The starting design was a 118-residue nanobody (VHH) modelled against a helical surface of an HPt domain-containing protein from Kriegella. Nothing here was measured experimentally: structures and binding effects alike are computational predictions.

Target sequence: MKNFKTLQSLTKNNANSDAANIDLKPLYDDCMGDCDMLEELIGLYKKNILEFVGQTKINLENQDCKGLKFSIHKLKCSLLLLKTQDLFNIVEKMHVICVAEEDTGQLQNLFKCFLDSYPSIERAIDKQFLNLLNKE

Starting nanobody: QVQLQESGGGLVQAGGSLRLSCAGSGRTFDIVIMAWFRQAPGKEREFVSSISLSGSSIVYRDSVKGRFTIARDNAANAVYLQMNSLKPEDTAVYYCAAHLSGRSRLYWGQGTQVTVSS

This is the structural model for those sequences.
Amino acid sequence: MKNFKTLQSLTKNNANSDAANIDLKPLYDDCMGDCDMLEELIGLYKKNILEFVGQTKINLENQDCKGLKFSIHKLKCSLLLLKTQDLFNIVEKMHVICVAEEDTGQLQNLFKCFLDSYPSIERAIDKQFLNLLNKE
Amino acid sequence: QVQLQESGGGLVQAGGSLRLSCAGSGRTFDIVIMAWFRQAPGKEREFVSSISLSGSSIVYRDSVKGRFTIARDNAANAVYLQMNSLKPEDTAVYYCAAHLSGRSRLYWGQGTQVTVSS
Repeated sequence: MKNFKTLQSLTKNNANSDAANIDLKPLYDDCMGDCDMLEELIGLYKKNILEFVGQTKINLENQDCKGLKFSIHKLKCSLLLLKTQDLFNIVEKMHVICVAEEDTGQLQNLFKCFLDSYPSIERAIDKQFLNLLNKE
Repeated sequence: QVQLQESGGGLVQAGGSLRLSCAGSGRTFDIVIMAWFRQAPGKEREFVSSISLSGSSIVYRDSVKGRFTIARDNAANAVYLQMNSLKPEDTAVYYCAAHLSGRSRLYWGQGTQVTVSS
């Protein structure tokens, strides 16, 4: 009996990504079913991601940890709004490394992980938003 | 106002292929996403595929992934759905849809019938 649960856990490892766990329904309900407001919030999320990406490229090139911490702080509310926990965890690790002043190339690797993870999240958001519009 | 017109539906044997086209006219430069939906008799309309303006965000429903390919021609204001390895379960009316920036609704074509015989 207990071995059966362990086996099920192993077969579901890919289901824990941000893209697999994106759910617009809570935010849609918080907007009182207003798809215009939901579209604006999604747009702000995407804009804040792009601004973070652009600023982080500059901040890493210039070894500007103060600028990086500021950019991470600005992004965190957006990441929590859509519950994109994998991205949140990546930027928290970047913050910790910055505060400790012990970067040995880890910041570049974490940023690459961020960049590799985001496109699937965007696709999941787009699909769910279109499905909400289909039902309206 | 945007108008969408689908074409390319028809009758095909299982394992066959069809290519659907959707042409947009009117205020098309506001289109952010174009999509295909389908509706089988007695069922709710369901998402099939979508493509963003730049083509960088492409989505498929799981049951068509690897068999269907969406493509966009921005110069022609058109979207295409190449459907390969068709199954009887793909039988439906296929609808083109567009989402325009600042308009929280979908604009729909008239639909094109796809029938896959065994």

Residues are numbered sequentially along each chain, not by an antibody scheme. The nanobody's Ile33 in CDR1 and framework residues Phe37, Phe47 and Trp108 together covered target Lys127, Leu130 and Asn134, and its Arg45 hydrogen-bonded to that asparagine. In CDR2, Ser57 hydrogen-bonded to target Asp126, while Val59 lay against target Arg123 and Lys127. In CDR3, His99 hydrogen-bonded to target Glu39 and rested on target Phe129 and Leu133, Ser104 met target Cys35 and Asp36, and Leu106 touched target Leu133 and Asn134.

## Step 1: Positions 33 and 104

Changing the nanobody's Ile33 to Thr and Ser104 to Asp ranked worse, so the starting design remained the parent sequence. The variant could not be placed reliably on the target. Threonine may have weakened the hydrophobic contact with target Leu130, and aspartate may have been repelled by target Asp36, but the two effects were not separated.

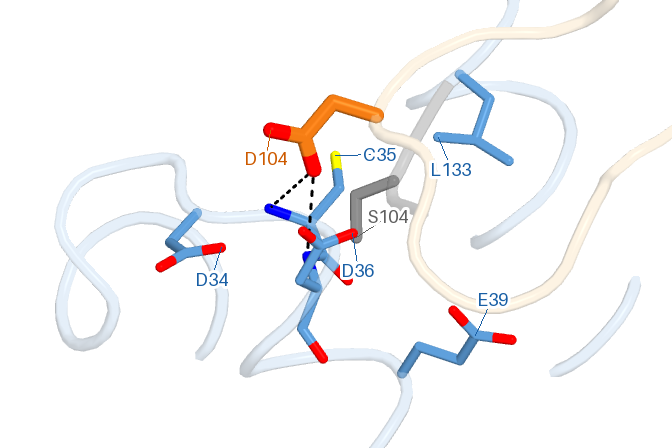
Ser104 to Asp, with the old side chain in gray, the new one in orange and target residues, including Cys35, Asp36 and Glu39, in blue. These views use one predicted model apiece and draw its polar contacts as dashes; a bond that most other predictions lack is treated as absent in the text.

## Step 2: Positions 52 and 57

Ser52 to Arg with Ser57 to Tyr ranked better, and both entered the parent sequence. Ser52 had lacked a consistent partner, whereas arginine formed a salt bridge with target Asp126, despite lying near the positive target Lys46. Tyr57 gave up serine's hydrogen bond to that aspartate and lay across target Pro119, Glu122 and Arg123. Charge pairing, broader packing or both could explain the gain.

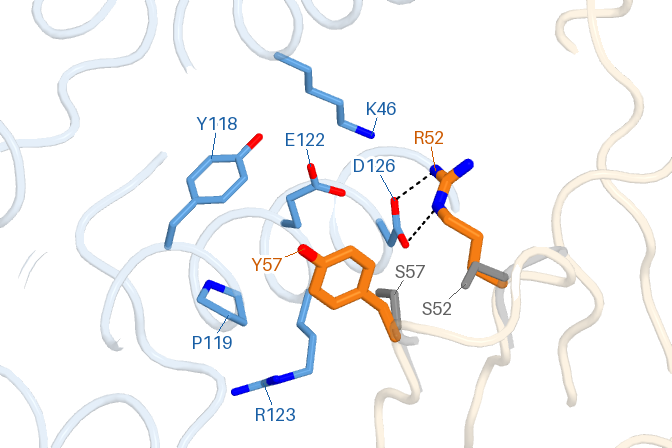
Ser52 to Arg and Ser57 to Tyr among target Lys46, Pro119, Glu122, Arg123 and Asp126.

## Step 3: Positions 101 and 105

Ser101 to Gln and Arg105 to Pro were computed to be favorable together and were kept. Unlike serine, Gln101 reached target Glu39 and hydrogen-bonded to it. Position 105 stayed peripheral, grazing target Glu136 instead of Leu133. Binder His99 gained packing and Gly102 a backbone hydrogen bond with target Glu39, while binder Ser104 and Leu106 lost some packing. CDR3 appeared to settle around the glutamate, perhaps helped by proline's rigidity.

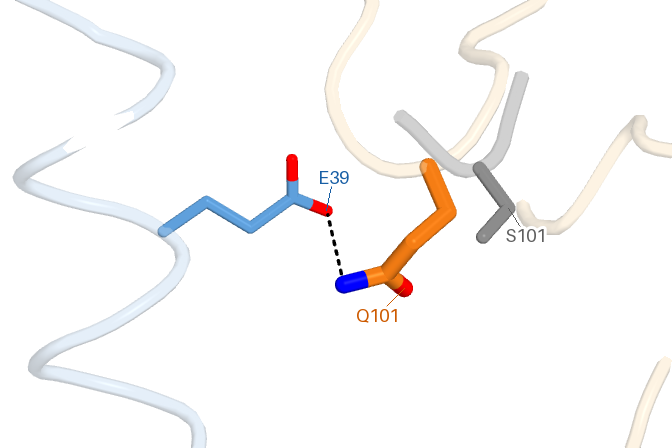
Ser101 to Gln beside target Glu39.

## Step 4: Positions 57 and 59

With Tyr57 to Trp and Val59 to Tyr, the design ranked far worse. Trp57 kept tyrosine's partners, reached target Thr11 and hydrogen-bonded to target Glu122. Tyr59 still met target Arg123 and Lys127, but binder Gln101 lost its packing against target Glu39. The larger rings may have shifted the nanobody, though the contacts hardly explain so large a drop.

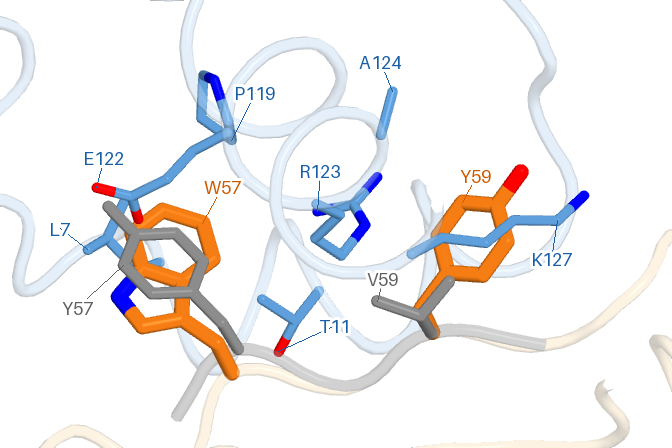
Tyr57 to Trp and Val59 to Tyr near target Thr11, Glu122, Arg123 and Lys127, with the old binder overlaid on the new pose.

## Step 5: Positions 50 and 104

Ser50 to Lys with Ser104 to Tyr was computed to be strongly unfavorable. No dependable binding arrangement emerged. Ser50 had only brushed target Leu130, a hydrophobic neighbor that would probably suit a charged lysine poorly. Tyrosine also replaced a serine that hydrogen-bonded to target Asp36.

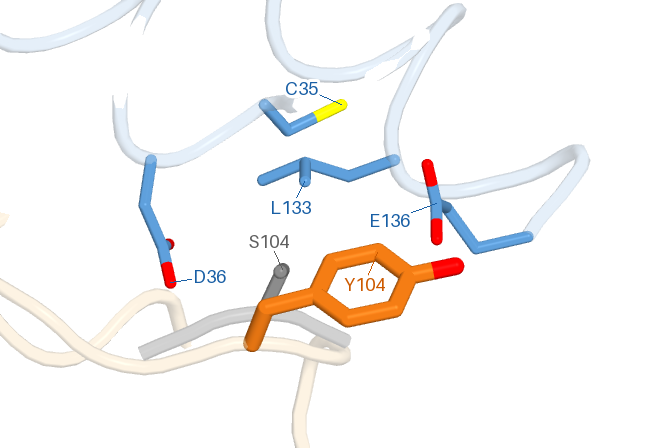
Ser104 to Tyr near target Cys35, Asp36 and Leu133, with the variant overlaid on the earlier pose.

## Step 6: Positions 58 and 102

The pairing of Ile58 to Leu and Gly102 to Ala ranked far worse, and its placement was uncertain. Ile58 had made only glancing contact with target Arg123, while the Gly102 backbone had hydrogen-bonded to target Glu39. That bond might require a loop shape easiest for glycine, although the leucine could also have been responsible.

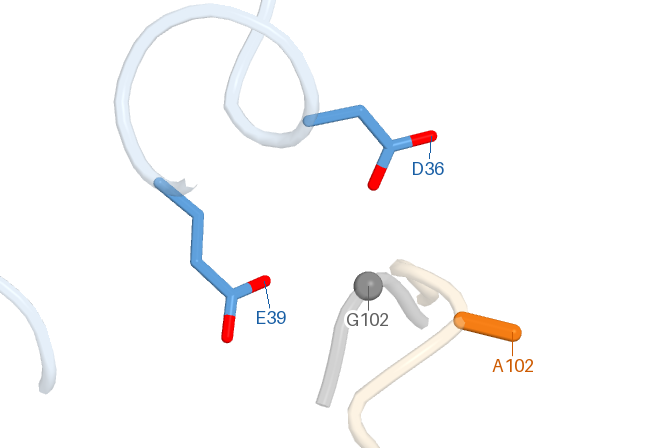
Gly102 to Ala beside target Asp36 and Glu39.

## Step 7: Position 52

On its own, Arg52 to Ile ranked far worse. The complex could no longer be modelled with confidence. A short hydrophobic side chain cannot replace the salt bridge to target Asp126, which suggests that this charge pair anchored CDR2 and outweighed any repulsion from target Lys46.

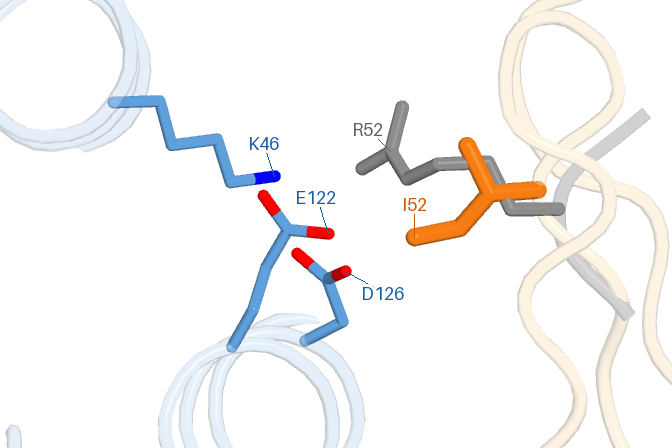
Arg52 to Ile among target Lys46, Glu122 and Asp126.

## Step 8: Position 104

Ser104 to Tyr, this time alone, was computed to be strongly unfavorable. Tyrosine lay against target Cys35, Asp36 and Leu133 and hydrogen-bonded to target Glu39 and the Cys35 backbone. Serine's hydrogen bonds to target Asp36 were gone, however, and the new contacts apparently did not compensate.

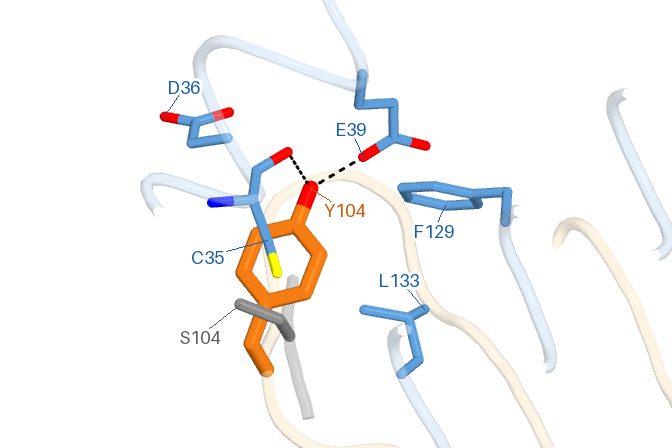
Ser104 to Tyr among target Cys35, Asp36, Glu39 and Leu133.

## Step 9: Position 59

Val59 to Ile ranked worse than the parent sequence. Isoleucine retained contact with target Arg123 and Lys127 and added Asp126. Nearby, binder Tyr57 exchanged its packing against target Pro119 for hydrogen bonds to the target backbone. The extra bulk may have nudged that ring out of a better position.

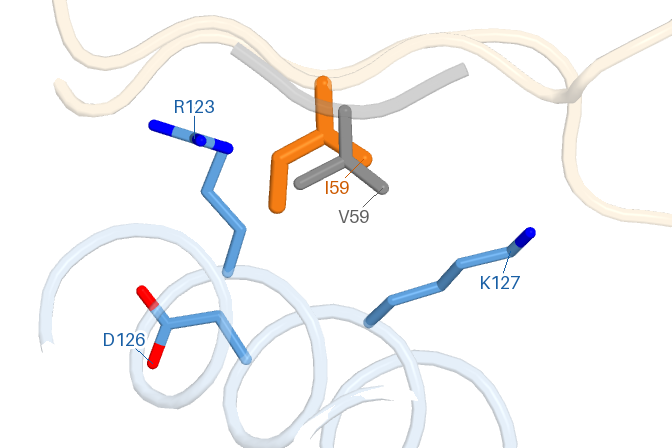
Val59 to Ile beside target Arg123, Asp126 and Lys127.

## Step 10: Position 53

Leu53 to Ala ranked better and was carried forward. Neither residue made sustained contact with the target, so the benefit was probably indirect. Binder Arg52 gained a salt bridge to target Glu122 and binder Ile33 reached target Asp126, while binder Gln101 lost its hydrogen bond to target Glu39. A smaller neighbor may have let the arginine settle between the two acids.

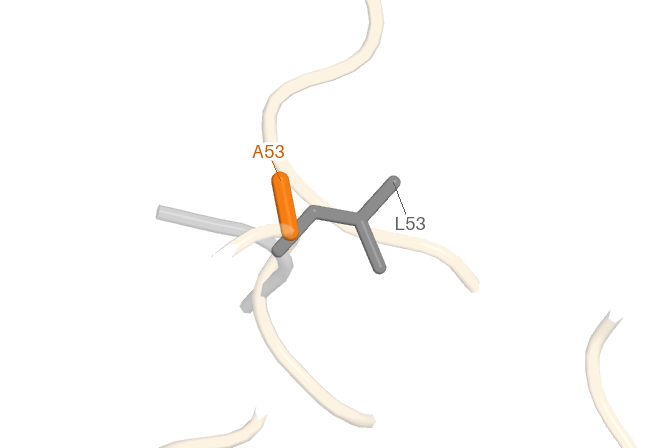
Leu53 to Ala, with no target residue near enough to be drawn.

## Step 11: Positions 33 and 104

Combining Ile33 to Pro with Ser104 to Thr was computed to be strongly unfavorable and left the binding mode unresolved. Ile33 had rested against target Asp126 and Leu130, and proline may have distorted CDR1. Threonine kept a hydroxyl, but its branching could have disturbed the hydrogen bonds to target Asp36.

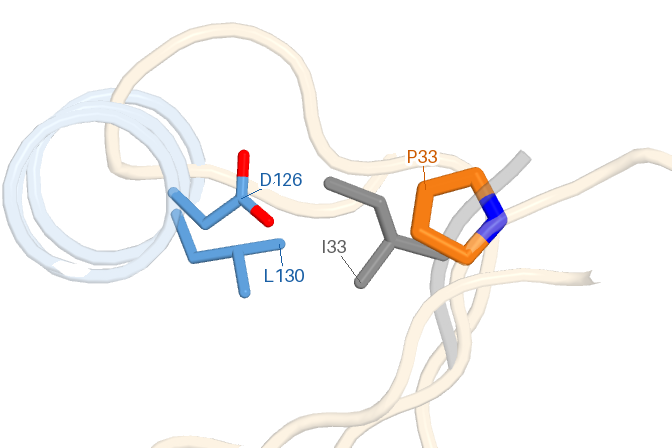
Ile33 to Pro near target Asp126 and Leu130, with the variant overlaid on the earlier pose.

## Step 12: Positions 59 and 101

Val59 to Trp plus Gln101 to His ranked far worse. Tryptophan touched target Arg123 and Lys127 as valine had, and histidine stayed against target Glu39 while adding a hydrogen bond. These contacts do not explain the result, though every variant that enlarged position 59 fared poorly.

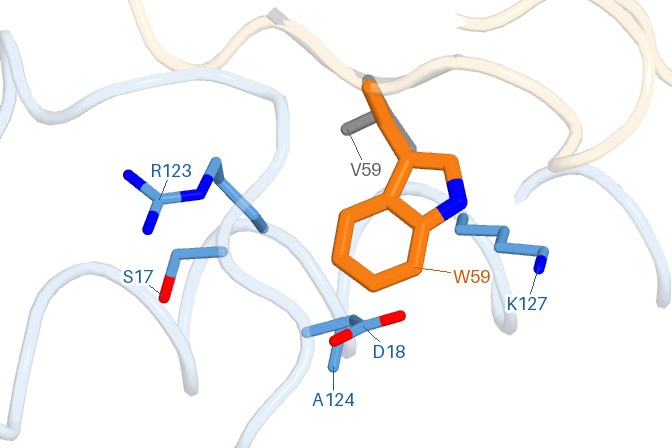
Val59 to Trp near target Arg123, Ala124 and Lys127, with the old binder overlaid on the new pose.

## Step 13: Position 99

The single change His99 to Tyr was computed to be strongly unfavorable. Like histidine, tyrosine hydrogen-bonded to target Glu39 and lay against target Phe129 and Leu133, so the contacts offer no explanation. The site may simply fit the smaller ring better.

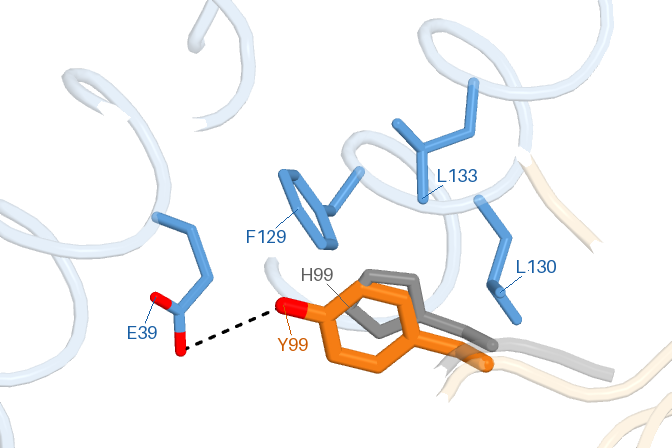
His99 to Tyr among target Glu39, Phe129, Leu130 and Leu133.

## Step 14: Positions 57 and 101

Changing Tyr57 to Ser and Gln101 to Arg ranked worse. Serine recovered its hydrogen bond to target Asp126 but left target Pro119, Glu122 and Arg123 without the ring's packing. Arg101 scarcely reached target Glu39 despite its complementary charge. Binder Arg52 also lost its salt bridge to target Glu122, and binder Ile33 its contact with target Asp126. Any of these losses could have contributed.

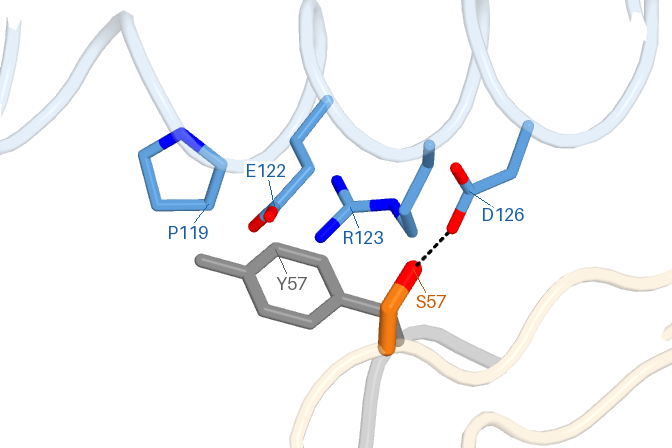
Tyr57 to Ser beside target Pro119, Glu122, Arg123 and Asp126.

## Step 15: Position 99

His99 to Trp ranked far worse, and no reliable complex was predicted. Histidine had fitted among target Glu39, Phe129 and Leu133. Taken with the tyrosine result, this suggests little room there for a larger ring.

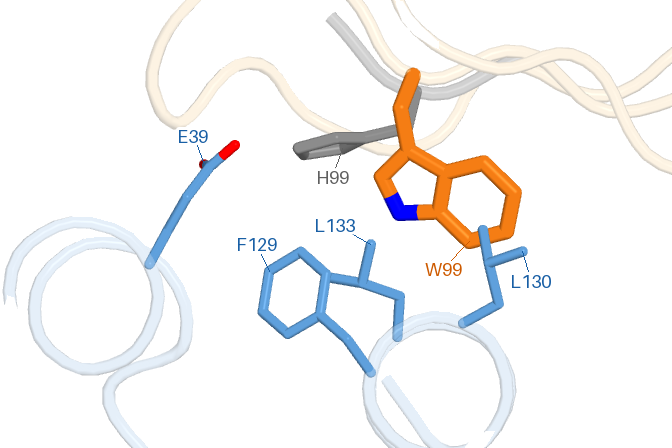
His99 to Trp near target Glu39, Phe129 and Leu133, with the variant overlaid on the earlier pose.

## Step 16: Positions 57 and 102

Together, Tyr57 to His and Gly102 to Ser were computed to be strongly unfavorable, with the nanobody's position left in doubt. Histidine offered less surface for target Pro119, Glu122 and Arg123, and serine may have strained the backbone that bonded to target Glu39. As in step 6, the loss of glycine was not tested alone.

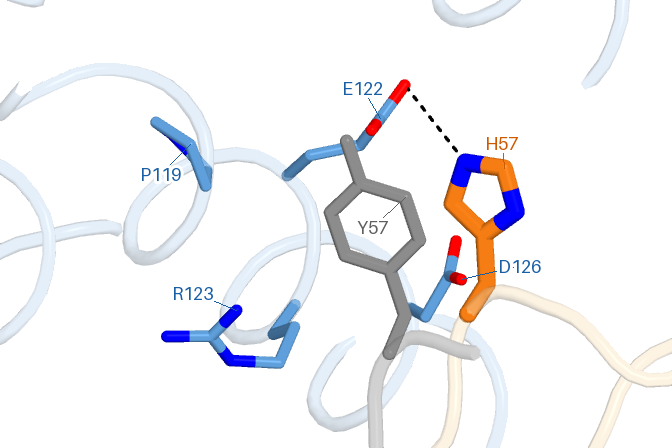
Tyr57 to His beside target Pro119, Glu122, Arg123 and Asp126.

## The final design and what the target favors

The best design came from step 10 and ranked far better than the start, with a confidently predicted interface. It carried Ser52 to Arg, Leu53 to Ala, Ser57 to Tyr, Ser101 to Gln and Arg105 to Pro.

Final nanobody: QVQLQESGGGLVQAGGSLRLSCAGSGRTFDIVIMAWFRQAPGKEREFVSSIRASGSYIVYRDSVKGRFTIARDNAANAVYLQMNSLKPEDTAVYYCAAHLQGRSPLYWGQGTQVTVSS

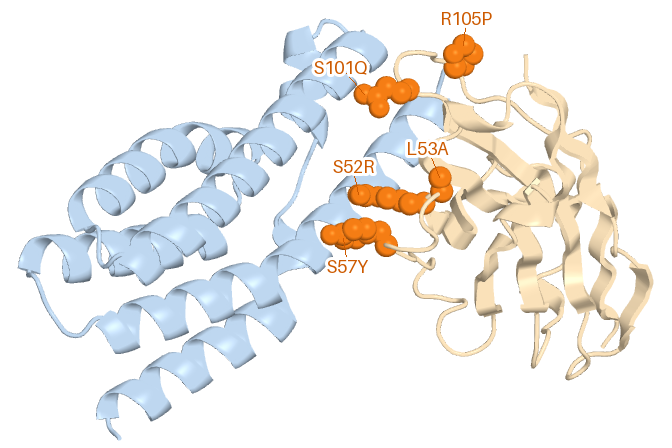
The final complex, with the target in pale blue, the binder in pale orange and side chains that differ from the start as orange spheres.

In CDR2, the predictions favor Arg52 paired with target Glu122 and Asp126, a small Ala53 beside it, Tyr57 spread over target Pro119, Glu122 and Arg123, and a compact Val59 against target Arg123 and Lys127. In CDR3, they favor His99, Gln101 and Gly102 around target Glu39, and a small polar Ser104 at target Asp36. The benefit of binder Gln101 was never separated from that of Pro105.

The binder's hydrophobic Ile33, Phe37, Phe47, Leu106 and Trp108, with hydrogen-bonding Arg45, completed the modelled interface along the target helix from Asp126 to Asn134. Of these, only Ile33 was varied, and never alone.

The predictions argue against losing the charge at binder position 52 or placing larger rings at 99 or 104, and against extra bulk at 59. Less directly, from paired changes, they discourage replacing Ile33, Tyr57 or Gly102. Added contacts alone were a poor guide, since several larger side chains touched more of the target and still ranked worse.